Scientist: The target is [ribosomal protein bS18]-alanine N-acetyltransferase: MRIAPARVKDVAGVVLLEREIVEAPHWAEAEYVAIVDAVEGSLRRCLLVAWQDEAMMGFAVGKVIGAEAELESVAVRSSARRGGVGLALCAAVVDWAWAQGAEGMDLEVRASSAGAIGLYRRLGFQDAGRRRGYYSDPQEDAVLMRLEQG

The starting design is a 64-residue minibinder: DEEDDEEFIRAMEEEFRRALAELENGKDPEAVERIIRAMFRGIGRGDFRRRRILRRLLWRFLRA

Backbone model:
């Protein structure tokens, strides 16, 4: 399994995959293209893709503003879950963020997503708060988590 | 506390606009980065709520 930045030609595959995944952001294709085509500046984003040979297994998106990072999305193909793909993608986004000069990373996750929360805890994220009714369809609280560089 | 958040957002927008207006070159990315880092330092590391609000505010401002 190999993790690499997406190329413009990979974006169509990312869109197809993320449409199959309920928790994915379901952004327009142009949003993903903008991440890949971004010019360096005060806002930086990455779109990382996990590959098994030529098969796309998942992707993750991170962003950095100043010294602050956010893990925006992680999506793993249902047939590839429990194979460490999600952990590897999140770790790669964290490494990317530290290389950008970030000093910490935040994320939000559905309170019911025990598997995802457990994965983030394995990476060293700690609970940082809760937002009642943050998500819809269904309505649900968000758990906020933060990882400090260290 | 929603009222406190609104005041915080307005103060941060004003601070960012004022800092940008003081730049000799308002488009210098390195100067903008220094302003952004200084604003986060002013909030304190343990104030996750305000840091998150500022992050979202700056994202919208800089993408516009």
């Amino acid at each position: 399994m190999r993790i690499a930045p997406a190329r413009v030609k990979d974006v169509a595959g990312v869109v197809l995959l993320e449409r199959e995944i309920v928790e994915a952001p379901h952004w327009a294709e142009a949003e993903y293209v903008a991440i890949v085509d971004a010019v360096e500046g005060s806002l930086r984003r990455c779109l990382l893709v996990a590959w098994q040979d030529e098969a796309m297994m998942g992707f993750a998106v991170g962003k950095v503003i100043g010294a602050e990072a956010e893990l925006e999305s992680v999506a793993v193909r249902s047939s590839a879950r429990r194979g460490g793909v999600g952990l590897a993608l999140c770790a790669a986004v964290v490494d990317w963020a530290w290389a950008q000069g970030a000093e910490g990373m935040d994320l939000e996750v559905r309170a019911s997503s025990a598997g995802a929360i457990g994965l983030y805890r394995r990476l060293g994220f700690q609970d940082a708060g809760r937002r009642r009714g943050y998500y819809s369809d269904p309505q649900e609280d968000a758990v906020l988590m933060r990882l400090e560089q260290g | 506390d929603e009222e406190d958040d609104e005041e915080f957002i307005r103060a941060m927008e004003e601070e960012f606009r004022r800092a940008l207006a003081e730049l000799e070159n308002g488009k210098d990315p390195e100067a903008v980065e220094r302003i952004i880092r200084a604003m986060f330092r002013g909030i304190g590391r343990g104030d996750f709520r305000r840091r998150r609000i500022l992050r979202r505010l700056l994202w919208r401002f800089l993408r516009a």

How does it sit?

Colleague: Its second and third helices lie against the target's strands and nearby loops. Binder Ile36 and Leu58 cover target Ile65, while binder Arg51 and Arg55 pair with target Glu68, Glu70 and Asp106. All structures and binding outcomes here are computed predictions, not measurements.

Scientist: With that as the baseline, what about Glu33 to Phe with Leu62 to Phe?

Colleague: Glu33 forms a salt bridge with target Arg44, and Leu62 rests against target Leu43. This mutant is inferior by the score and has no reliable placement. Lost charge pairing or added bulk could be responsible.

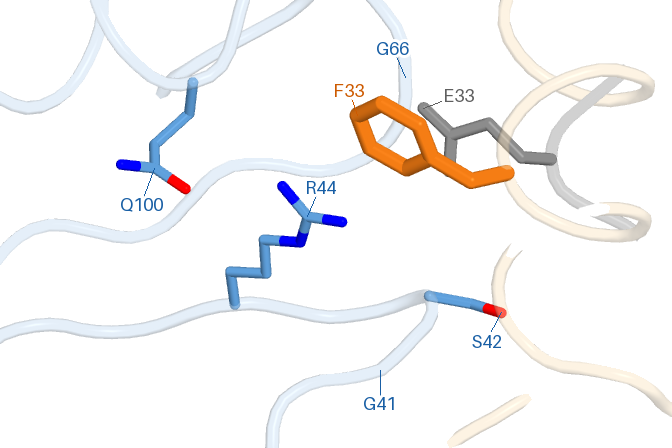
Glu33 to Phe, with the old side chain gray, the new one orange and target residues, including Ser42 and Arg44, blue. The close-ups each come from a single predicted structure, whose polar contacts are dashed; the text follows the consensus of the predictions, so the two can differ.

Scientist: And Glu33 to Asn with Arg45 to Pro?

Colleague: Glu33 has that bridge, while binder Arg45, in a loop, has no lasting contact. The score is essentially unchanged, so the baseline stays. Asn33, Val32 and Leu62 all settle against target Ser42, perhaps offsetting the lost bridge.

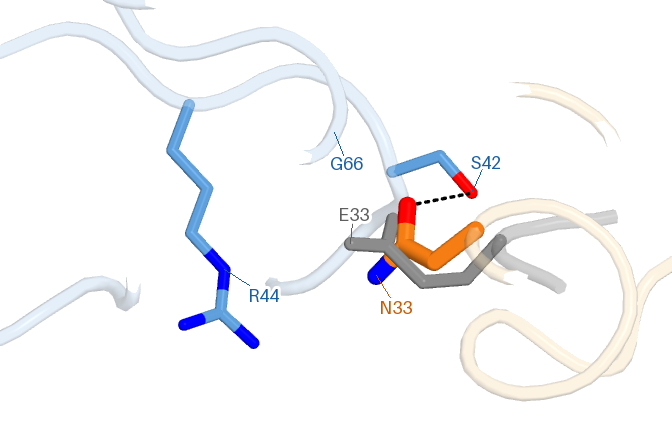
Glu33 to Asn beside target Ser42, Arg44 and Gly66.

Scientist: What of Ile36 to His with Trp59 to Leu?

Colleague: Ile36 covers target Ile65, and Trp59, in helix three, lies across target Leu43, Arg45 and Lys63. By the score, the pair is inferior. Its docking is uncertain; a polar ring at a greasy contact or the loss of tryptophan's broad face might explain that.

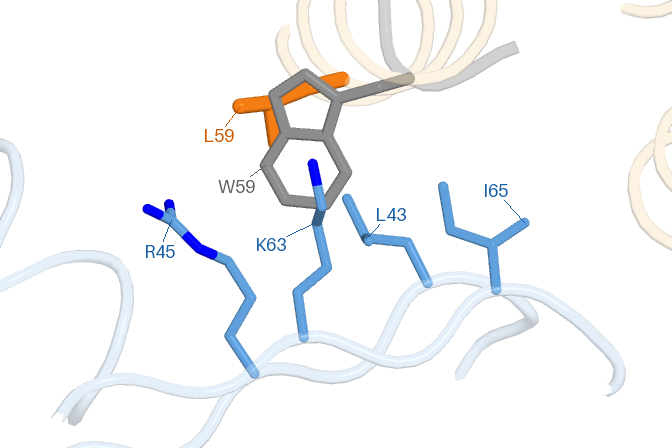
Trp59 to Leu near target Leu43, Arg45, Lys63 and Ile65.

Scientist: How does Phe48 to Pro fare?

Colleague: Phe48, early in helix three, contacts target Ala128 and Arg146. The mutant scores as inferior, with no dependable pose. Proline removes the aromatic surface and constrains the backbone, either of which might matter.

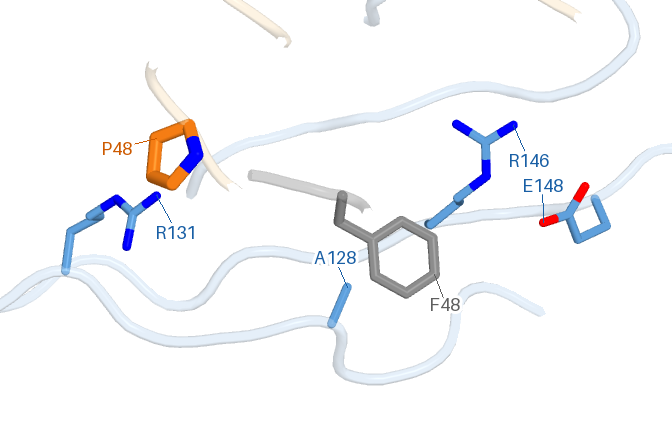
Phe48 to Pro, laid onto the earlier design's pose, near target Ala128, Arg131 and Arg146.

Scientist: And Pro29 to Asp with Leu62 to Gln?

Colleague: Pro29, in helix two, grazes target Ser42, and Leu62 meets target Leu43. The result is inferior by the score, and no clear arrangement emerges. Polar glutamine may suit that leucine poorly, though the substitutions aren't separated.

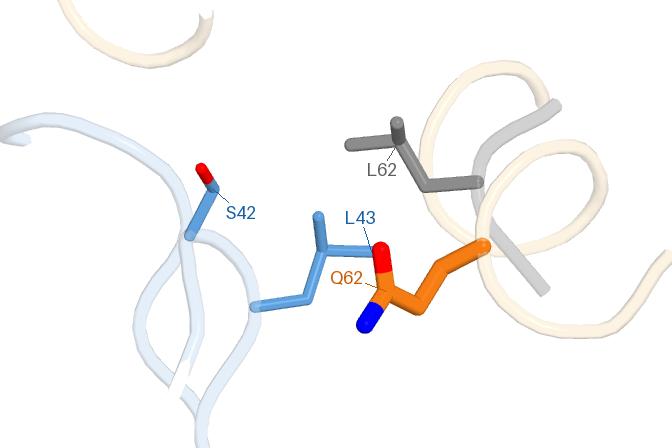
Leu62 to Gln beside target Ser42 and Leu43.

Scientist: What about Ala19 to Ser?

Colleague: Ala19 sits in helix one without a consistent target contact. The mutant is about level with the baseline. Serine finds no partner either, which probably explains it.

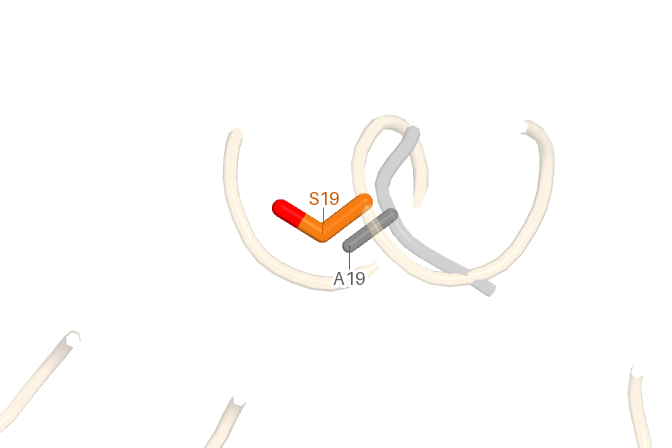
Ala19 to Ser, with no target residue close enough to draw.

Scientist: Suppose Phe48 to Pro comes with Arg49 to His?

Colleague: Phe48 contacts target Ala128 and Arg146, while Arg49 sits near the similarly positive target Arg131. This combination roughly ties the baseline and isn't kept. Pro48 meets target Ala128 and Leu144, His49 hydrogen-bonds to Arg131, and binder Arg55 leans on target Glu70. Since proline alone is inferior, histidine appears to compensate, plausibly by relieving repulsion.

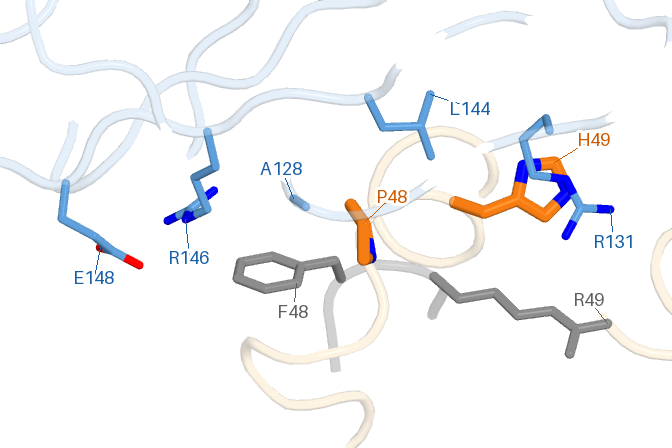
Phe48 to Pro and Arg49 to His near target Ala128, Arg131 and Leu144.

Scientist: And Pro29 to Leu with Trp59 to Leu?

Colleague: Pro29 skims target Ser42, and Trp59 spans target Leu43, Arg45 and Lys63. The score marks this mutant inferior, and its placement is unresolved. Both mutants with Leu59 fall behind, which casts suspicion on it, but each carries another substitution.

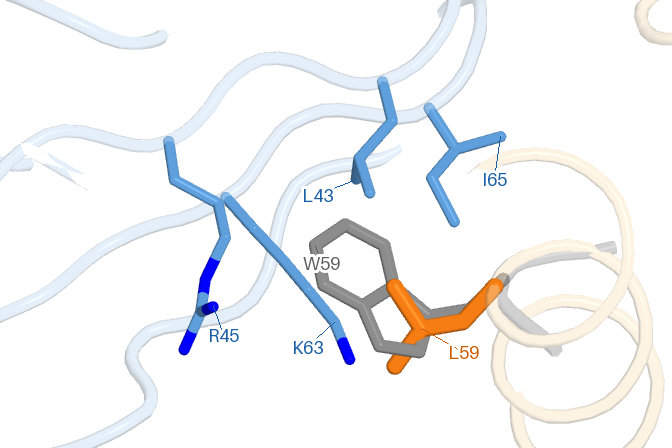
Trp59 to Leu among target Leu43, Arg45, Lys63 and Ile65.

Scientist: What happens with Pro29 to Ala and Arg51 to Gln?

Colleague: Pro29 has only that light touch; Arg51 bridges to target Glu68, though near positive target Arg146. This one is inferior by the score, without a trustworthy pose. Losing the bridge is a plausible cause.

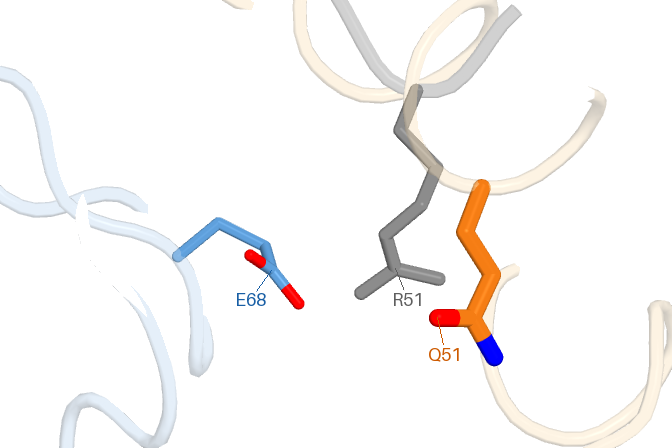
Arg51 to Gln beside target Glu68.

Scientist: How about Trp59 to Glu with Arg63 to Tyr?

Colleague: Trp59 covers its patch around target Leu43, and binder Arg63 pairs with target Glu31 near target Arg45. The score hardly moves, leaving the baseline in place. Glu59 contacts target Leu43 and Ile65 and bridges to target Lys63, but approaches negative Glu70. Tyr63 meets target Leu43 and hydrogen-bonds to target Arg45. Gains and losses may cancel.

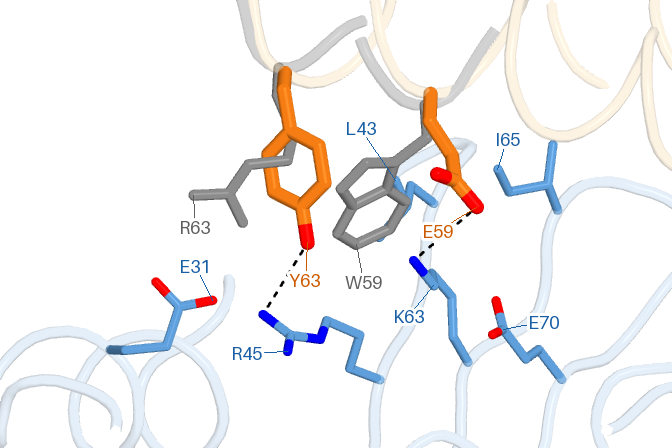
Trp59 to Glu and Arg63 to Tyr near target Leu43, Arg45, Lys63 and Glu70.

Scientist: And binder Arg45 to Lys with Arg56 to Asn?

Colleague: Arg45 has no regular partner, while Arg56, in helix three, bridges to target Glu108 and hydrogen-bonds to target Tyr134. The mutant is superior by the score and becomes the baseline. Lys45 only brushes target Glu103, and Asn56 target Glu70. Binder Arg52 also loses Glu108 and Tyr134, and Phe48 loses target Ala128, so the contacts don't explain the gain.

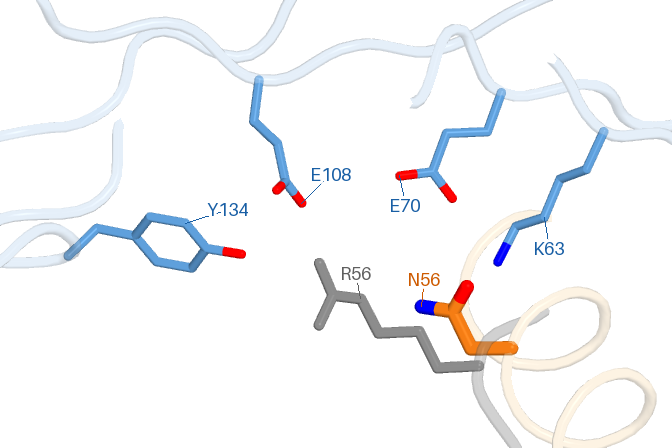
Arg56 to Asn near target Glu70, Glu108 and Tyr134.

Scientist: From there, what does Arg52 to Asp do?

Colleague: Arg52 now sits near the like charge of target Arg131. Reversing its charge proves inferior by the score, with no settled pose. Aspartate might be repelled by nearby target Asp106 and Glu108, but that is conjecture.

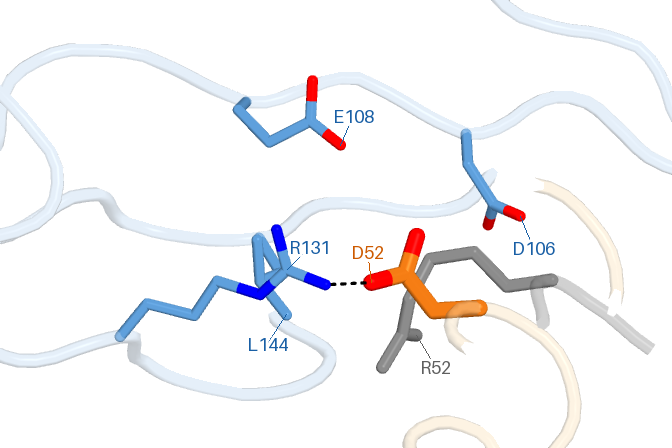
Arg52 to Asp near target Asp106, Glu108 and Arg131.

Scientist: And Glu33 to Tyr with Arg52 to Asn?

Colleague: In this baseline Glu33 lightly touches target Ser42, Arg44 and Gly66, and Arg52 neighbors target Arg131. By the score this mutant is far inferior, and it cannot be placed reliably. Both mutants with an aromatic at 33 do poorly, as do both that replace Arg52, so either substitution could be responsible.

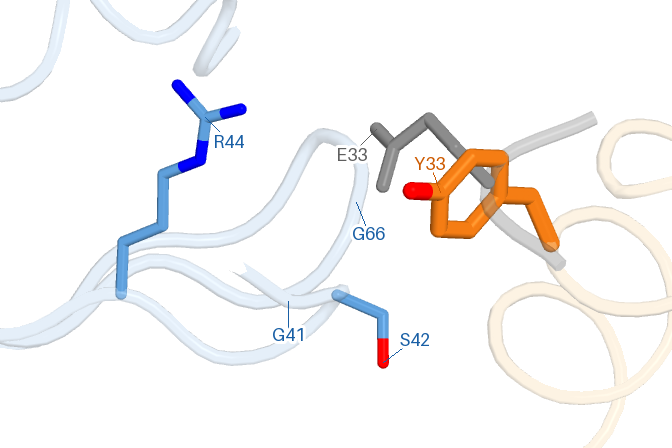
Glu33 to Tyr beside target Ser42, Arg44 and Gly66.

Scientist: What about Trp59 to Phe?

Colleague: Trp59 here lies against target Leu43, Arg45, Lys63 and Ile65. The mutant is far superior by the score and is carried forward. Phe59 keeps all but Ile65, binder Leu62 gains target Ser42 and Ile65, and Arg55 gains a bridge to target Glu108. The smaller ring may let the helix seat better while still covering the patch.

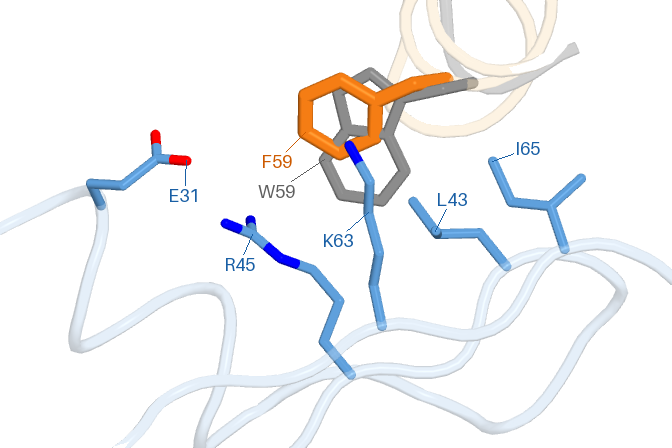
Trp59 to Phe among target Leu43, Arg45, Lys63 and Ile65.

Scientist: And Arg49 to Asp with Phe59 to His?

Colleague: Arg49 has no persistent contact now, and Phe59 covers target Leu43, Arg45 and Lys63. Superior by the score, this mutant becomes the baseline. Asp49 bridges to target Arg131, while His59 retains Leu43 and Arg45 and hydrogen-bonds to Lys63. Binder Phe48 shifts from target Arg146 to Asp106 and Glu108, and Phe40 gains target Ile65, although Leu62 loses Ile65 and Arg55 loses its Glu108 bridge. Both new polar pairings could help; neither is isolated.

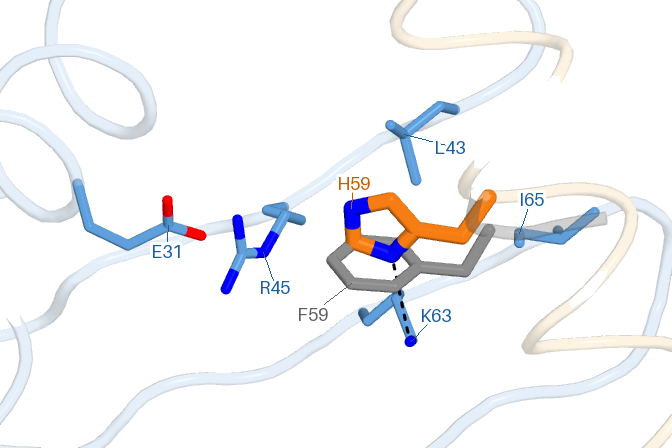
Phe59 to His among target Leu43, Arg45 and Lys63.

Scientist: What of Asp1 to Ser with Glu33 to Asn?

Colleague: Asp1, at the binder's tip, has no stable contact, and Glu33 again bridges to target Arg44. The score is comparable, so the baseline holds. Ser1 stays free, Asn33 grazes target Ser42 and Gly66, and Phe40 loses target Ile65. That bridge seems dispensable.

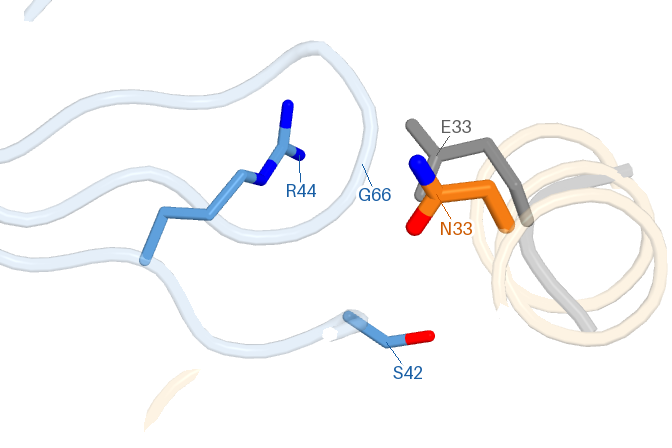
Glu33 to Asn near target Ser42, Arg44 and Gly66.

Scientist: How does Arg51 to Asn fare?

Colleague: Arg51 lies against target Glu68 and Arg146, bridging to both Glu68 and Asp106. The substitution is far inferior by the score. Asn51 still touches Glu68, as binder Arg55 now does, but both bridges vanish. A short, neutral side chain probably cannot span those acids.

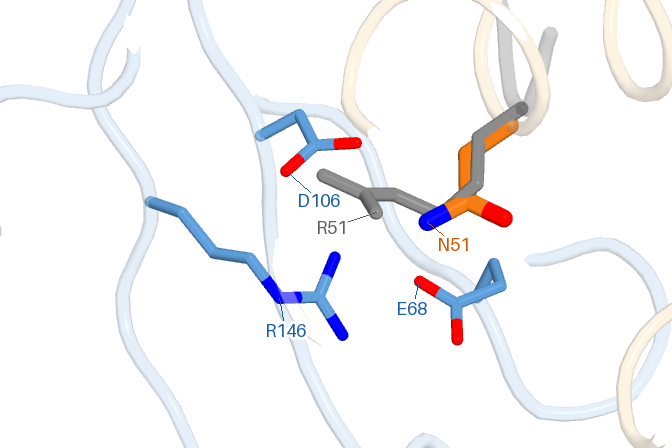
Arg51 to Asn beside target Glu68, Asp106 and Arg146.

Scientist: And Pro29 to Thr?

Colleague: Pro29 just reaches target Ser42. The mutant scores about even and isn't adopted. Threonine makes the same faint contact, suggesting that proline isn't essential.

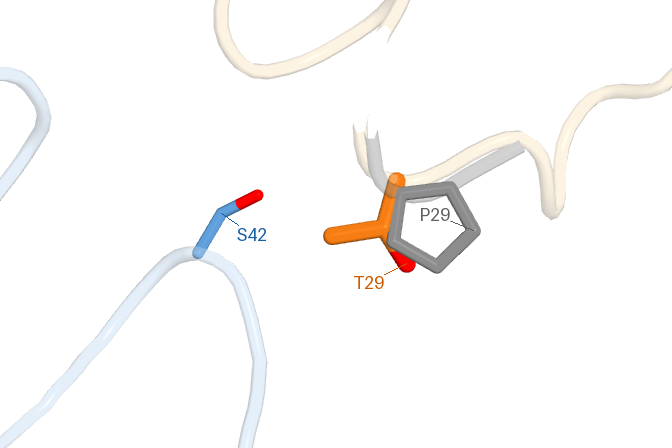
Pro29 to Thr beside target Ser42.

Scientist: Which design is best overall?

Colleague: The one carrying Arg45 to Lys, Arg49 to Asp, Arg56 to Asn and Trp59 to His, by way of Phe. It is far superior to the start by the score, with a confidently predicted interface: DEEDDEEFIRAMEEEFRRALAELENGKDPEAVERIIRAMFRGIGKGDFDRRRILRNLLHRFLRA

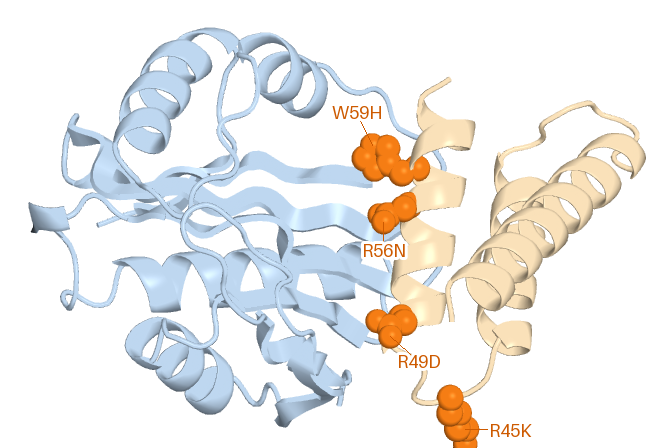
The whole final complex, target pale blue and binder pale orange, with side chains that differ from the start as orange spheres.

Scientist: So what does this target want from a binder?

Colleague: The predictions favor long, positive side chains facing target Glu68, Glu70 and Asp106: clearly Arg51 and, judging from contacts alone, Arg55. Hydrophobic binder residues at 36, 40 and 58 cover target Ile65, with Leu62 on target Leu43 and Phe48 reaching target Leu144. Position 59 does best with a compact ring, either Phe or, alongside Asp49 facing target Arg131, His. Lys45 and Asn56 are favored as a pair, for unclear reasons.

The predictions disfavor a neutral amide at 51, aspartate at 52 and proline alone at 48. More tentatively, since they appear only in double substitutions, avoid aromatics at 33, histidine at 36, leucine at 59, and phenylalanine or glutamine at 62.